Design notebook: a minibinder for a Streptomyces phage tail protein

Target, a phage tail protein from Streptomyces (possibly one domain of it): MMLPDAVTTDFDPAMWDDRQLQRDIDRYITRQARPMRPDVFAVILDRTAPEQLPAIVWHAWRRRVVPTDTIGEHLGMAFAHCARPGELLTQQRWLTLFGAVGFRIDGEPADRPDKPTRLYRACLPEHTRRMSWTPSLRVAHAYAAGEGHHQPGADRIYTTTVQPQHVLAINDAVLANPDETEWIVDPRHLDIHQHEGNPS
Starting binder, a 78-residue minibinder: MSPEEREALRARFARAKRLSDGLRVLISGRPVSSFDEAELSPEDRAFVESARGLSLAERVRHRYAFLAEAKRAKRALR

This is the structural model for those sequences.
Amino acid sequence: MMLPDAVTTDFDPAMWDDRQLQRDIDRYITRQARPMRPDVFAVILDRTAPEQLPAIVWHAWRRRVVPTDTIGEHLGMAFAHCARPGELLTQQRWLTLFGAVGFRIDGEPADRPDKPTRLYRACLPEHTRRMSWTPSLRVAHAYAAGEGHHQPGADRIYTTTVQPQHVLAINDAVLANPDETEWIVDPRHLDIHQHEGNPS
Amino acid sequence: MSPEEREALRARFARAKRLSDGLRVLISGRPVSSFDEAELSPEDRAFVESARGLSLAERVRHRYAFLAEAKRAKRALR
């Protein structure tokens, strides 16, 4: 047997220390000989460090460790928990995952917005063609002022109008702030401009 | 929707999200950056403390029940 007894029966990650759990998650995800129960996968993700979430989700999907619907339930949250998700998986891998699971809001299947939508992003000028945007200009101003996970010097706001087919997911209730909504988009075709109304 | 109804939904969302994150702290054994125990009411803080005595499966059930409540409240705000 390649994995601990918890993998072959009811898994209880509270019985393992964090270092042993991370090693066992890596082995379990990458070397799993049989499907993992979706409820076990959810517990593993809850115990996974944010920096490891994208890799765990990618390999679990690639290896068919859980159904694609189970990946879809957690993908938006895995993206949102990371300060810099583009540093943890390539953009192409994120696009592949979001394409495979279909459009979701907070991990639940939904219809895409039916109209083009104005979005904003506070970022460094070299980071405009990225996946995370918000429809709230007020939230973008808060990010430009240094709230959240934004980088030093990222005080400019960029804007685009996204077509419905390029909206990959929406994170709404998975975000702690009730005023925040994250739109995850395919950035490759965005027409991006600096927003001229930046606060002084 | 009235301003009072909107504020009640915002409070309901915030409470449910804090409780879900508090259970995530207990499940993971790690801090959750969005969770501040001081923001819980005394009743909710007592519940999170009592949840230390629950099984892992029971903590997970509560976490996702609170998350579902947070989703319902946030949807009603739209």
């Amino acid at each position: 047997m390649m994995l601990p007894d918890a993998v072959t029966t009811d898994f209880d990650p509270a019985m393992w220390d964090d270092r042993q759990l991370q090693r066992d998650i890596d082995r379990y995800i990458t070397r799993q000989a049989r499907p993992m129960r979706p409820d076990v996968f959810a517990v593993i993700l809850d115990r996974t460090a944010p920096e490891q979430l994208p890799a765990i989700v990618w390999h679990a999907w690639r290896r068919r460790v859980v159904p694609t619907d189970t990946i879809g339930e957690h993908l938006g949250m895995a993206f949102a928990h990371c300060a810099r998700p583009g540093e943890l998986l390539t953009q192409q891998r994120w696009l592949t995952l979001f394409g495979a699971v279909g459009f979701r809001i907070d991990g639940e299947p939904a219809d895409r917005p039916d109209k083009p939508t104005r979005l904003y992003r506070a970022c460094l000028p070299e980071h405009t063609r990225r996946m995370s945007w918000t429809p709230s200009l007020r939230v973008a101003h808060a990010y430009a002022a240094g709230e959240g996970h934004h980088q030093p010097g990222a005080d400019r706001i960029y804007t685009t109008t996204v077509q419905p087919q390029h909206v990959l997911a929406i994170n709404d209730a998975v975000l702690a702030n009730p005023d925040e909504t994250e739109w995850i988009v395919d950035p490759r075709h965005l027409d991006i401009h600096q927003h001229e109304g930046n606060p002084s | 929707m009235s301003p009072e109804e909107r504020e009640a939904l915002r409070a309901r969302f915030a409470r449910a999200k804090r409780l879900s994150d508090g259970l995530r702290v207990l499940i993971s054994g790690r801090p959750v950056s969005s969770f501040d125990e001081a923001e819980l009411s005394p009743e909710d803080r007592a519940f999170v403390e009592s949840a230390r005595g629950l099984s892992l499966a029971e903590r997970v059930r509560h976490r996702y029940a609170f998350l579902a409540e947070a989703k319902r409240a946030k949807r009603a705000l739209r």

The site on the target combined helices and loops. Its helices offered the small hydrophobic residues V40, A42 and V43 beside the acids D39 and D46, with R47, H74 and H81 close by. Its loops added the acids D106 and E108 and the stretch from D172 to P178. The starting binder met this surface with helix 1, helix 3, the loop after helix 1 and the C-terminal tail.

Nothing here was measured in a laboratory: the structures, and the verdict on every edit, were computed. Whether any of these designs really binds is unknown. Each mutant was compared with the parent sequence, meaning the best design up to that point.

The first mutant carried R10H and S28T, both in helix 1. Binding to the target under this pair was predicted to be impaired. In the parent sequence, R10 formed a salt bridge with the target's D179, while S28 only brushed D18, D46 and R47. H10 hardly reached D179, whereas T28 gained packing against D46 and R47. Histidine is shorter than arginine and mostly uncharged at neutral pH, so the lost salt bridge may have outweighed the new packing, though the edits were not separated. The parent sequence stayed.

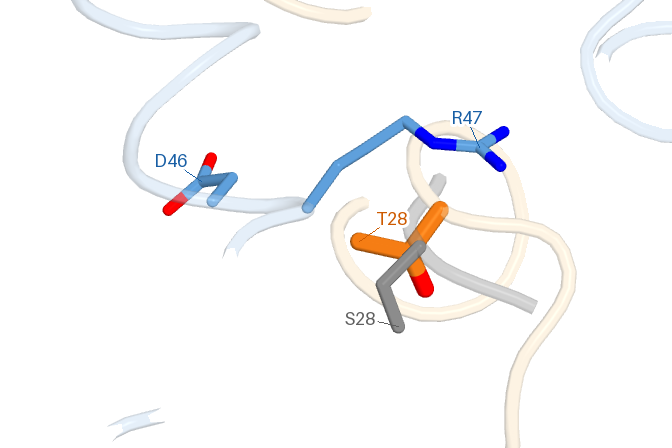
Close-up of S28T beside target residues D46 and R47, with the old side chain in gray, the new one in orange and the target in blue. The close-ups each come from a single predicted structure, whose polar contacts are dashed; only those that persist from model to model count as bonds in the text.

The next mutant combined R30E, in the loop after helix 1, with L56A in helix 3. Predicted consequence of R30E with L56A: weakened binding. R30 had used its side chain to hydrogen-bond to the backbone of the target's R47, and E30 made no lasting contact. L56 had packed against the target's P13, while A56 only grazed V43. Elsewhere, K17 and R24 gained hydrogen bonds to the target's backbone and I27 packed against D46, but these did not rescue the prediction. An acid near R47 is not unfavorable by charge alone, so the likelier losses were the R30 hydrogen bond and the bulk of L56. The parent sequence was kept.

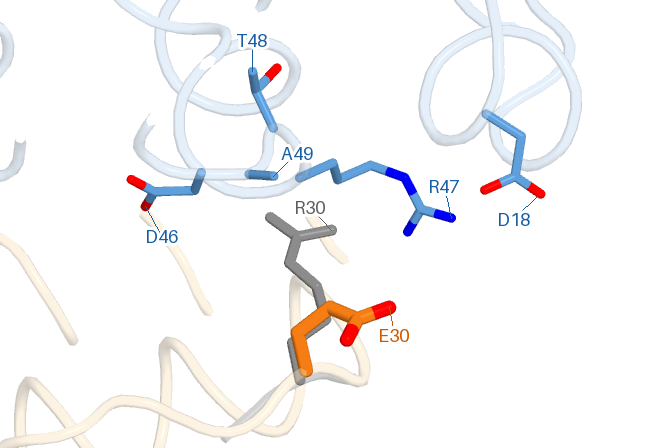
Close-up of R30E, with target residues D18, D46, R47, T48 and A49.

K17L in helix 1 and L67D in helix 3 were then made together. This variant was predicted to be a weaker binder than the parent sequence. K17 had packed on the target's V174 and A176, and L17 kept only A176. Position 67 had no lasting contact with the target before or after. Farther along helix 3, K71 lost its hydrogen bond to the backbone of D106 and its salt bridge with E108, while Y64 gained packing on M1. The loss of K71's polar contacts may have contributed, but the contacts do not show which edit caused it. Neither edit was carried forward.

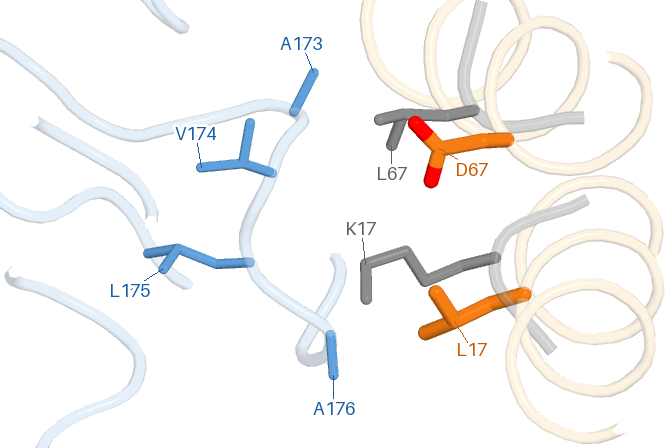
Close-up of K17L and L67D, with target residues A173, V174, L175 and A176.

R63I changed one residue in the middle of helix 3. In this mutant, the bond with the target was predicted to be far weaker than in the parent sequence. R63 had both packed against the target's D46 and formed a salt bridge with it. With I63, the model could not place the binder reliably, so no new contacts could be read. Isoleucine has bulk but no charge, and the probable cause was that D46 lost its partner. The parent sequence stayed.

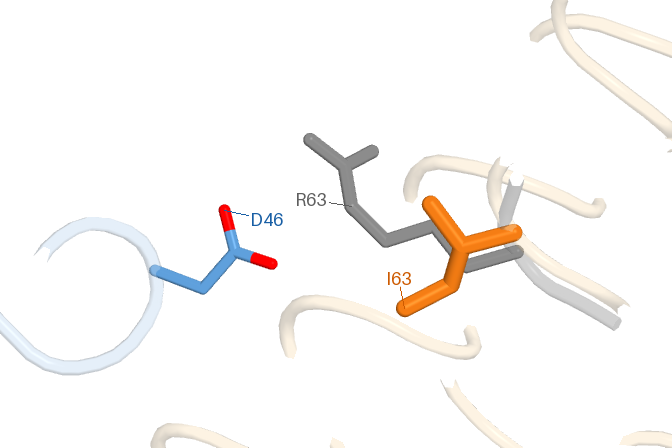
Close-up of R63I at target residue D46.

The following mutant joined R24T in helix 1 to A70R in helix 3. With both edits made, the binder was expected to bind the target far worse. R24 had paired with the target's D46 through a salt bridge and hydrogen-bonded to H81, while A70 had only skimmed A173. Again the binder's placement was too uncertain for its new contacts to be trusted. Threonine is short and uncharged and could not replace the salt bridge, but the large new arginine at 70 might equally have been the trouble. Both edits were dropped.

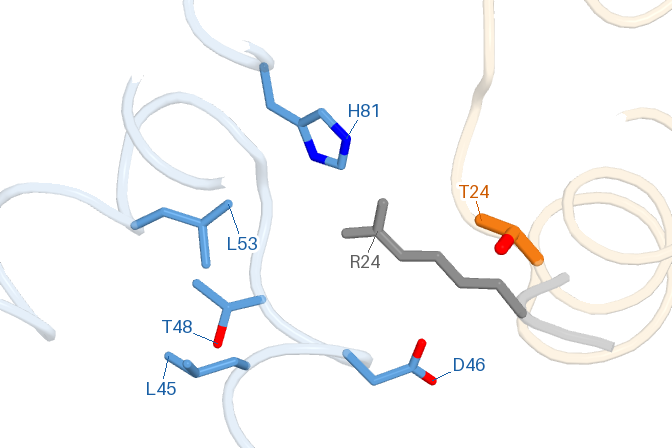
Close-up of R24T, with target residues L45, D46, T48, L53 and H81.

R63A returned to the middle of helix 3, again as a single edit. The prediction made it a severe downgrade to binding. The packing and salt bridge that R63 had made with the target's D46 both disappeared, and A63 touched nothing steadily. F13 also lost its packing on A176, and R24 its hydrogen bond to H81. As with isoleucine, the likely reason was the missing positive charge opposite D46. The parent sequence remained in place.

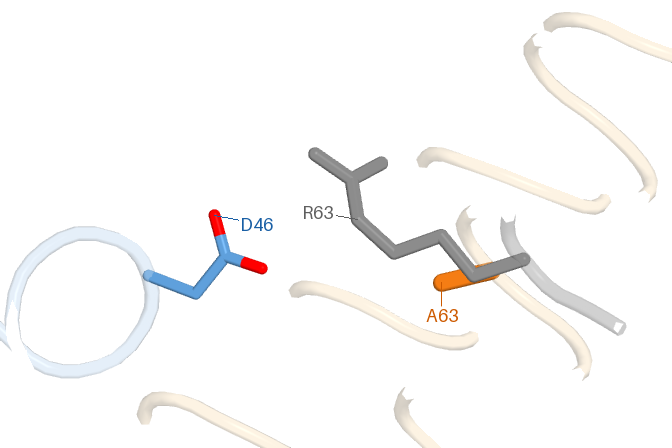
Close-up of R63A at target residue D46.

R75A, at the end of helix 3, and R78G, in the tail, came next as a pair. Binding to the target under the two edits was predicted to be impaired. R75 had formed a salt bridge with the target's E108, and R78 had formed one with D172. Neither A75 nor G78 made a steady contact. Two positive charges facing acids had gone at once, which probably explains the loss, although the share belonging to each is unknown. The parent sequence was retained.

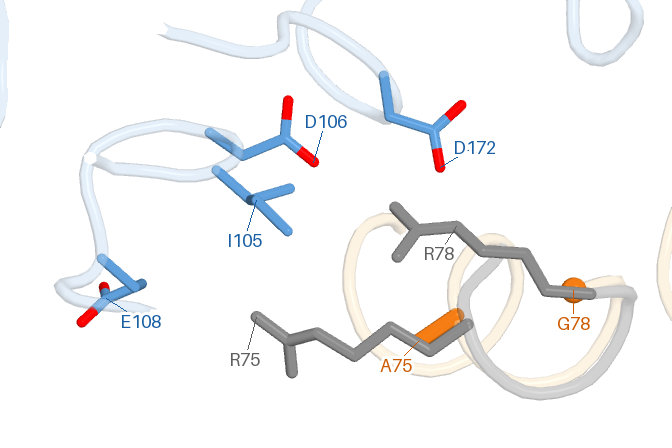
Close-up of R78G and R75A, with target residues I105, D106, E108 and D172.

The next mutant held F13L in helix 1 and R30T in the following loop. Predicted consequence of F13L with R30T: greatly weakened binding. F13 had packed on the target's A173, A176 and P178, but L13 kept only P178. T30 lost the hydrogen bond to the backbone of R47. The whole binder shifted, K74 lost its packing on P178, and K17 gained a hydrogen bond to the backbone of V174. Leucine lacks the broad aromatic ring of phenylalanine, which may account for the thinner packing, but the pair leaves the main cause open. Neither edit was kept.

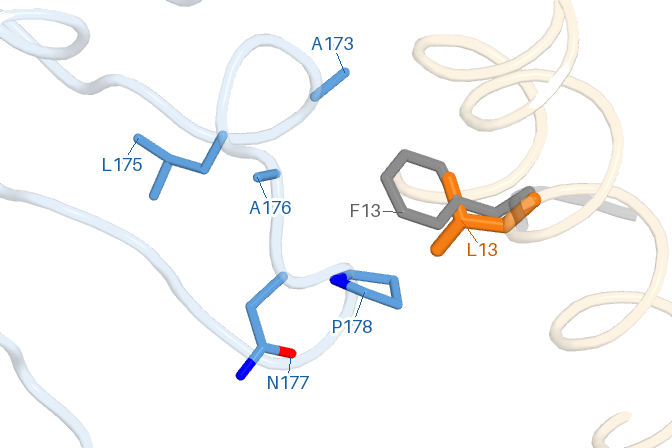
Close-up of F13L, with target residues A173, L175, A176, N177 and P178.

A14R was a single edit in helix 1. This variant was predicted to be a stronger binder than the parent sequence. A14 had made no steady contact with the target, whereas R14 packed on P178. The longer side chain plausibly gained by covering surface that alanine could not reach. A14R was carried forward, and the sequence containing it became the new parent.

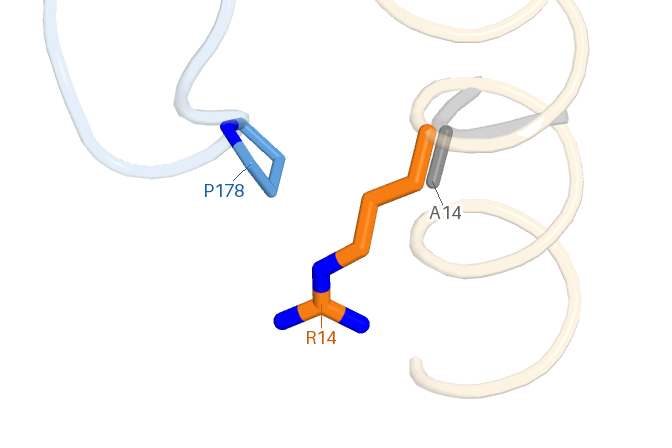
Close-up of A14R at target residue P178.

On that background, S28A in helix 1 was combined with R63H in helix 3. In this mutant, the bond with the target was predicted to be weaker than in the parent sequence. S28 had packed on the target's R47, but A28 merely brushed D46 and R47. R63 gave up its packing and salt bridge with D46, and H63 was left with a marginal contact. K74 also lost its hydrogen bond to the backbone of P178. A mostly neutral histidine is a poor substitute for arginine beside an acid, a likely part of the loss, with S28A's share unresolved. The parent sequence stayed.

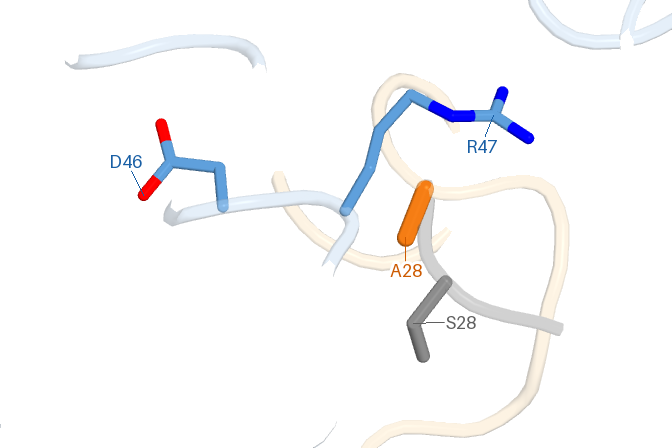
Close-up of S28A, with target residues D46 and R47.

R10E in helix 1 was then paired with F66A in helix 3. With both made, the binder was expected to bind the target better. R10 gave up its salt bridge with the target's D179, and E10 had no steady contact. Position 66 touched nothing on the target before or after. Around them, R14 exchanged its packing on P178 for a salt bridge with D179, K17 exchanged its packing on A176 for a hydrogen bond to the backbone of L175, and Y64 packed on H74. F13 lost A176. R14 may have compensated for the charge removed at 10, but the contacts do not fully explain the gain or divide it between the edits. Both were carried forward.

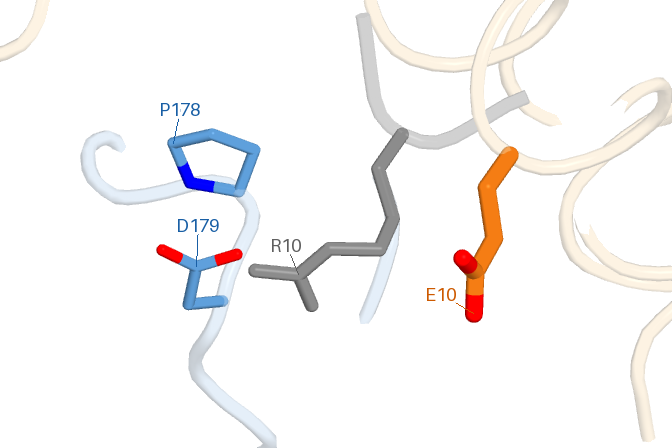
Close-up of R10E, with target residues P178 and D179.

K17R in helix 1 and A57L in helix 3 were added next. The prediction made the pair an upgrade to binding. K17 had hydrogen-bonded to the backbone of the target's L175, and R17 did so to the backbones of both A173 and L175. A57 had made no steady contact, while L57 packed on D39, V40 and V43. The binder shifted somewhat, and K74 gained packing on A173. Leucine's greasy bulk against the two valines is a plausible source of improvement, as is arginine's extra hydrogen bonding, and the two cannot be told apart. Both edits entered the parent sequence.

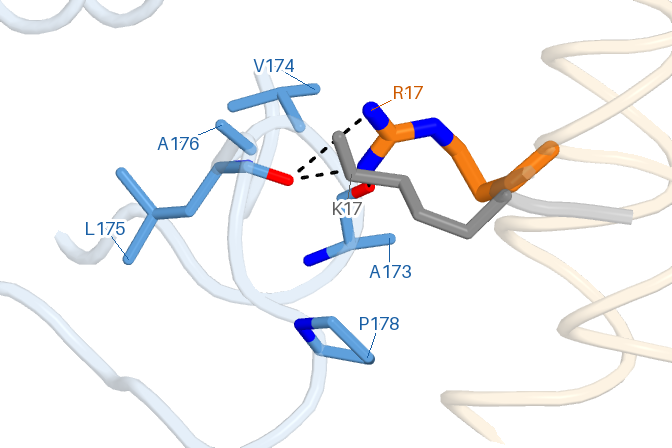
Close-up of K17R, with target residues A173, V174, L175, A176 and P178.

The next mutant joined R24F in helix 1 to K74N in helix 3. Binding to the target under this pair was predicted to be badly impaired. R24 lost its hydrogen bond to the target's H81, and F24 only grazed D46. K74 had packed on D172 and A173, formed a salt bridge with D172 and hydrogen-bonded to the backbone of P178. N74 kept none of this. The binder moved, and L56 lost its packing on R47. Asparagine is shorter and uncharged, so losing the D172 salt bridge may have mattered, but R24F was not tested alone. The parent sequence was kept.

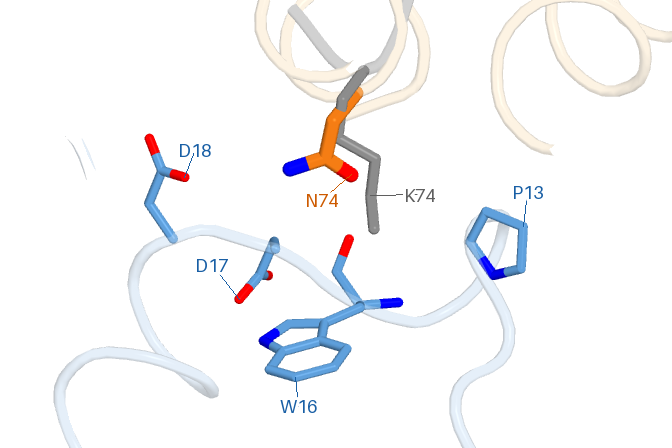
Close-up of K74N, with the old binder laid onto the new pose and target residues P13, W16, D17 and D18.

R24N tested position 24 alone. Predicted consequence of R24N: preserved binding, about level with the parent sequence. The hydrogen bond to the target's H81 went, and N24 only brushed D46. In return, S34 hydrogen-bonded to the backbone of A176, Y64 to D46, and L67 packed on V174. These gains may have balanced the loss. With no advantage shown, R24 stayed.

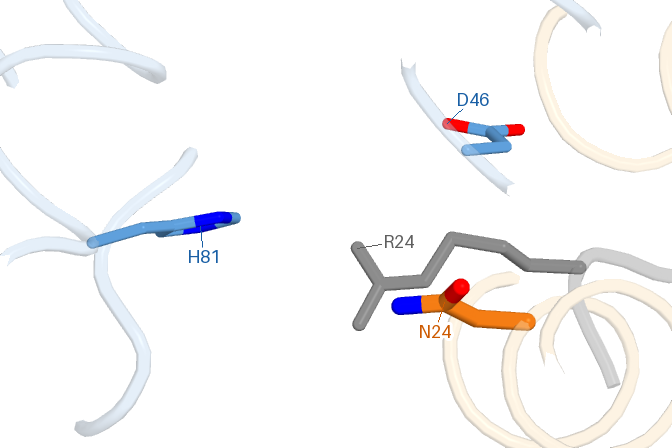
Close-up of R24N, with target residues D46 and H81.

L57Y and K71L, both in helix 3, were made together. This variant was predicted to be a far weaker binder than the parent sequence. L57 had packed on the target's D39, V40 and V43, but Y57 held only D39. L71 kept the packing on D106 and A173 but lost K71's hydrogen bond to the backbone of D106. The binder shifted, costing I27's backbone hydrogen bond to R47 and V60's packing on A42. Tyrosine is larger and more polar than leucine and may have suited the valines poorly, though K71L could share the blame. The parent sequence was unchanged.

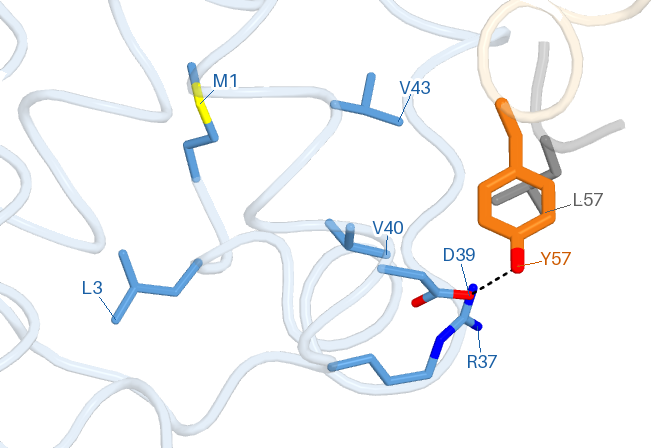
Close-up of L57Y, with target residues M1, L3, R37, D39, V40 and V43.

The best design overall was therefore the one carrying R10E, A14R, K17R, A57L and F66A, predicted to bind far better than the starting binder: MSPEEREALEARFRRARRLSDGLRVLISGRPVSSFDEAELSPEDRAFVESARGLSLLERVRHRYAALAEAKRAKRALR

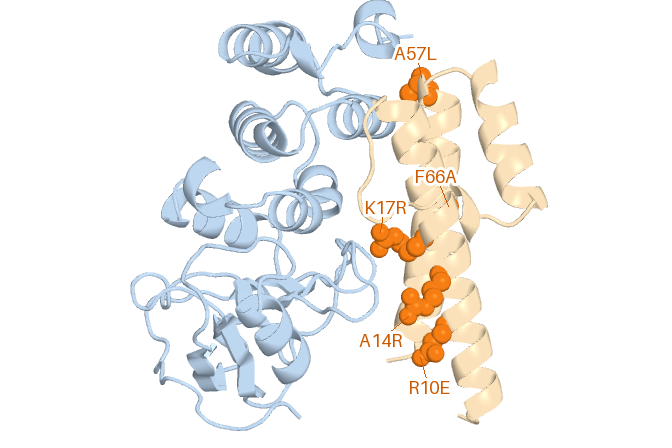
The whole final complex, with the target in pale blue, the binder in pale orange and the side chains that differ from the start as orange spheres.

The predictions favored a binder that meets this target's acids with positive charge and its small hydrophobic patch with greasy side chains. The clearest need was arginine at 63, opposite D46: isoleucine and alanine each failed badly alone, and histidine also fared worse, though alongside S28A. Lysine at 74 and arginines at 75 and 78 faced D172, E108 and D106, and are best kept, although their losses were tested only in pairs. At 14, a long arginine was favored over alanine on its own evidence.

Position 17 appeared to suit a long, basic side chain that can hydrogen-bond to the backbone around A173 and L175, and position 57 a leucine against V40 and V43. Phenylalanine at 13, arginine at 30, leucine at 56 and lysine at 71 also look worth keeping, with the same doubt about paired edits. Position 24 was more forgiving, since asparagine alone did no predicted harm, and the salt bridge from position 10 to D179 proved dispensable when R10E came with F66A. What to avoid, above all, is leaving D46 without its arginine. Stripping the basic end of helix 3, or trading well-packed hydrophobic residues for smaller or more polar ones, also looks unwise.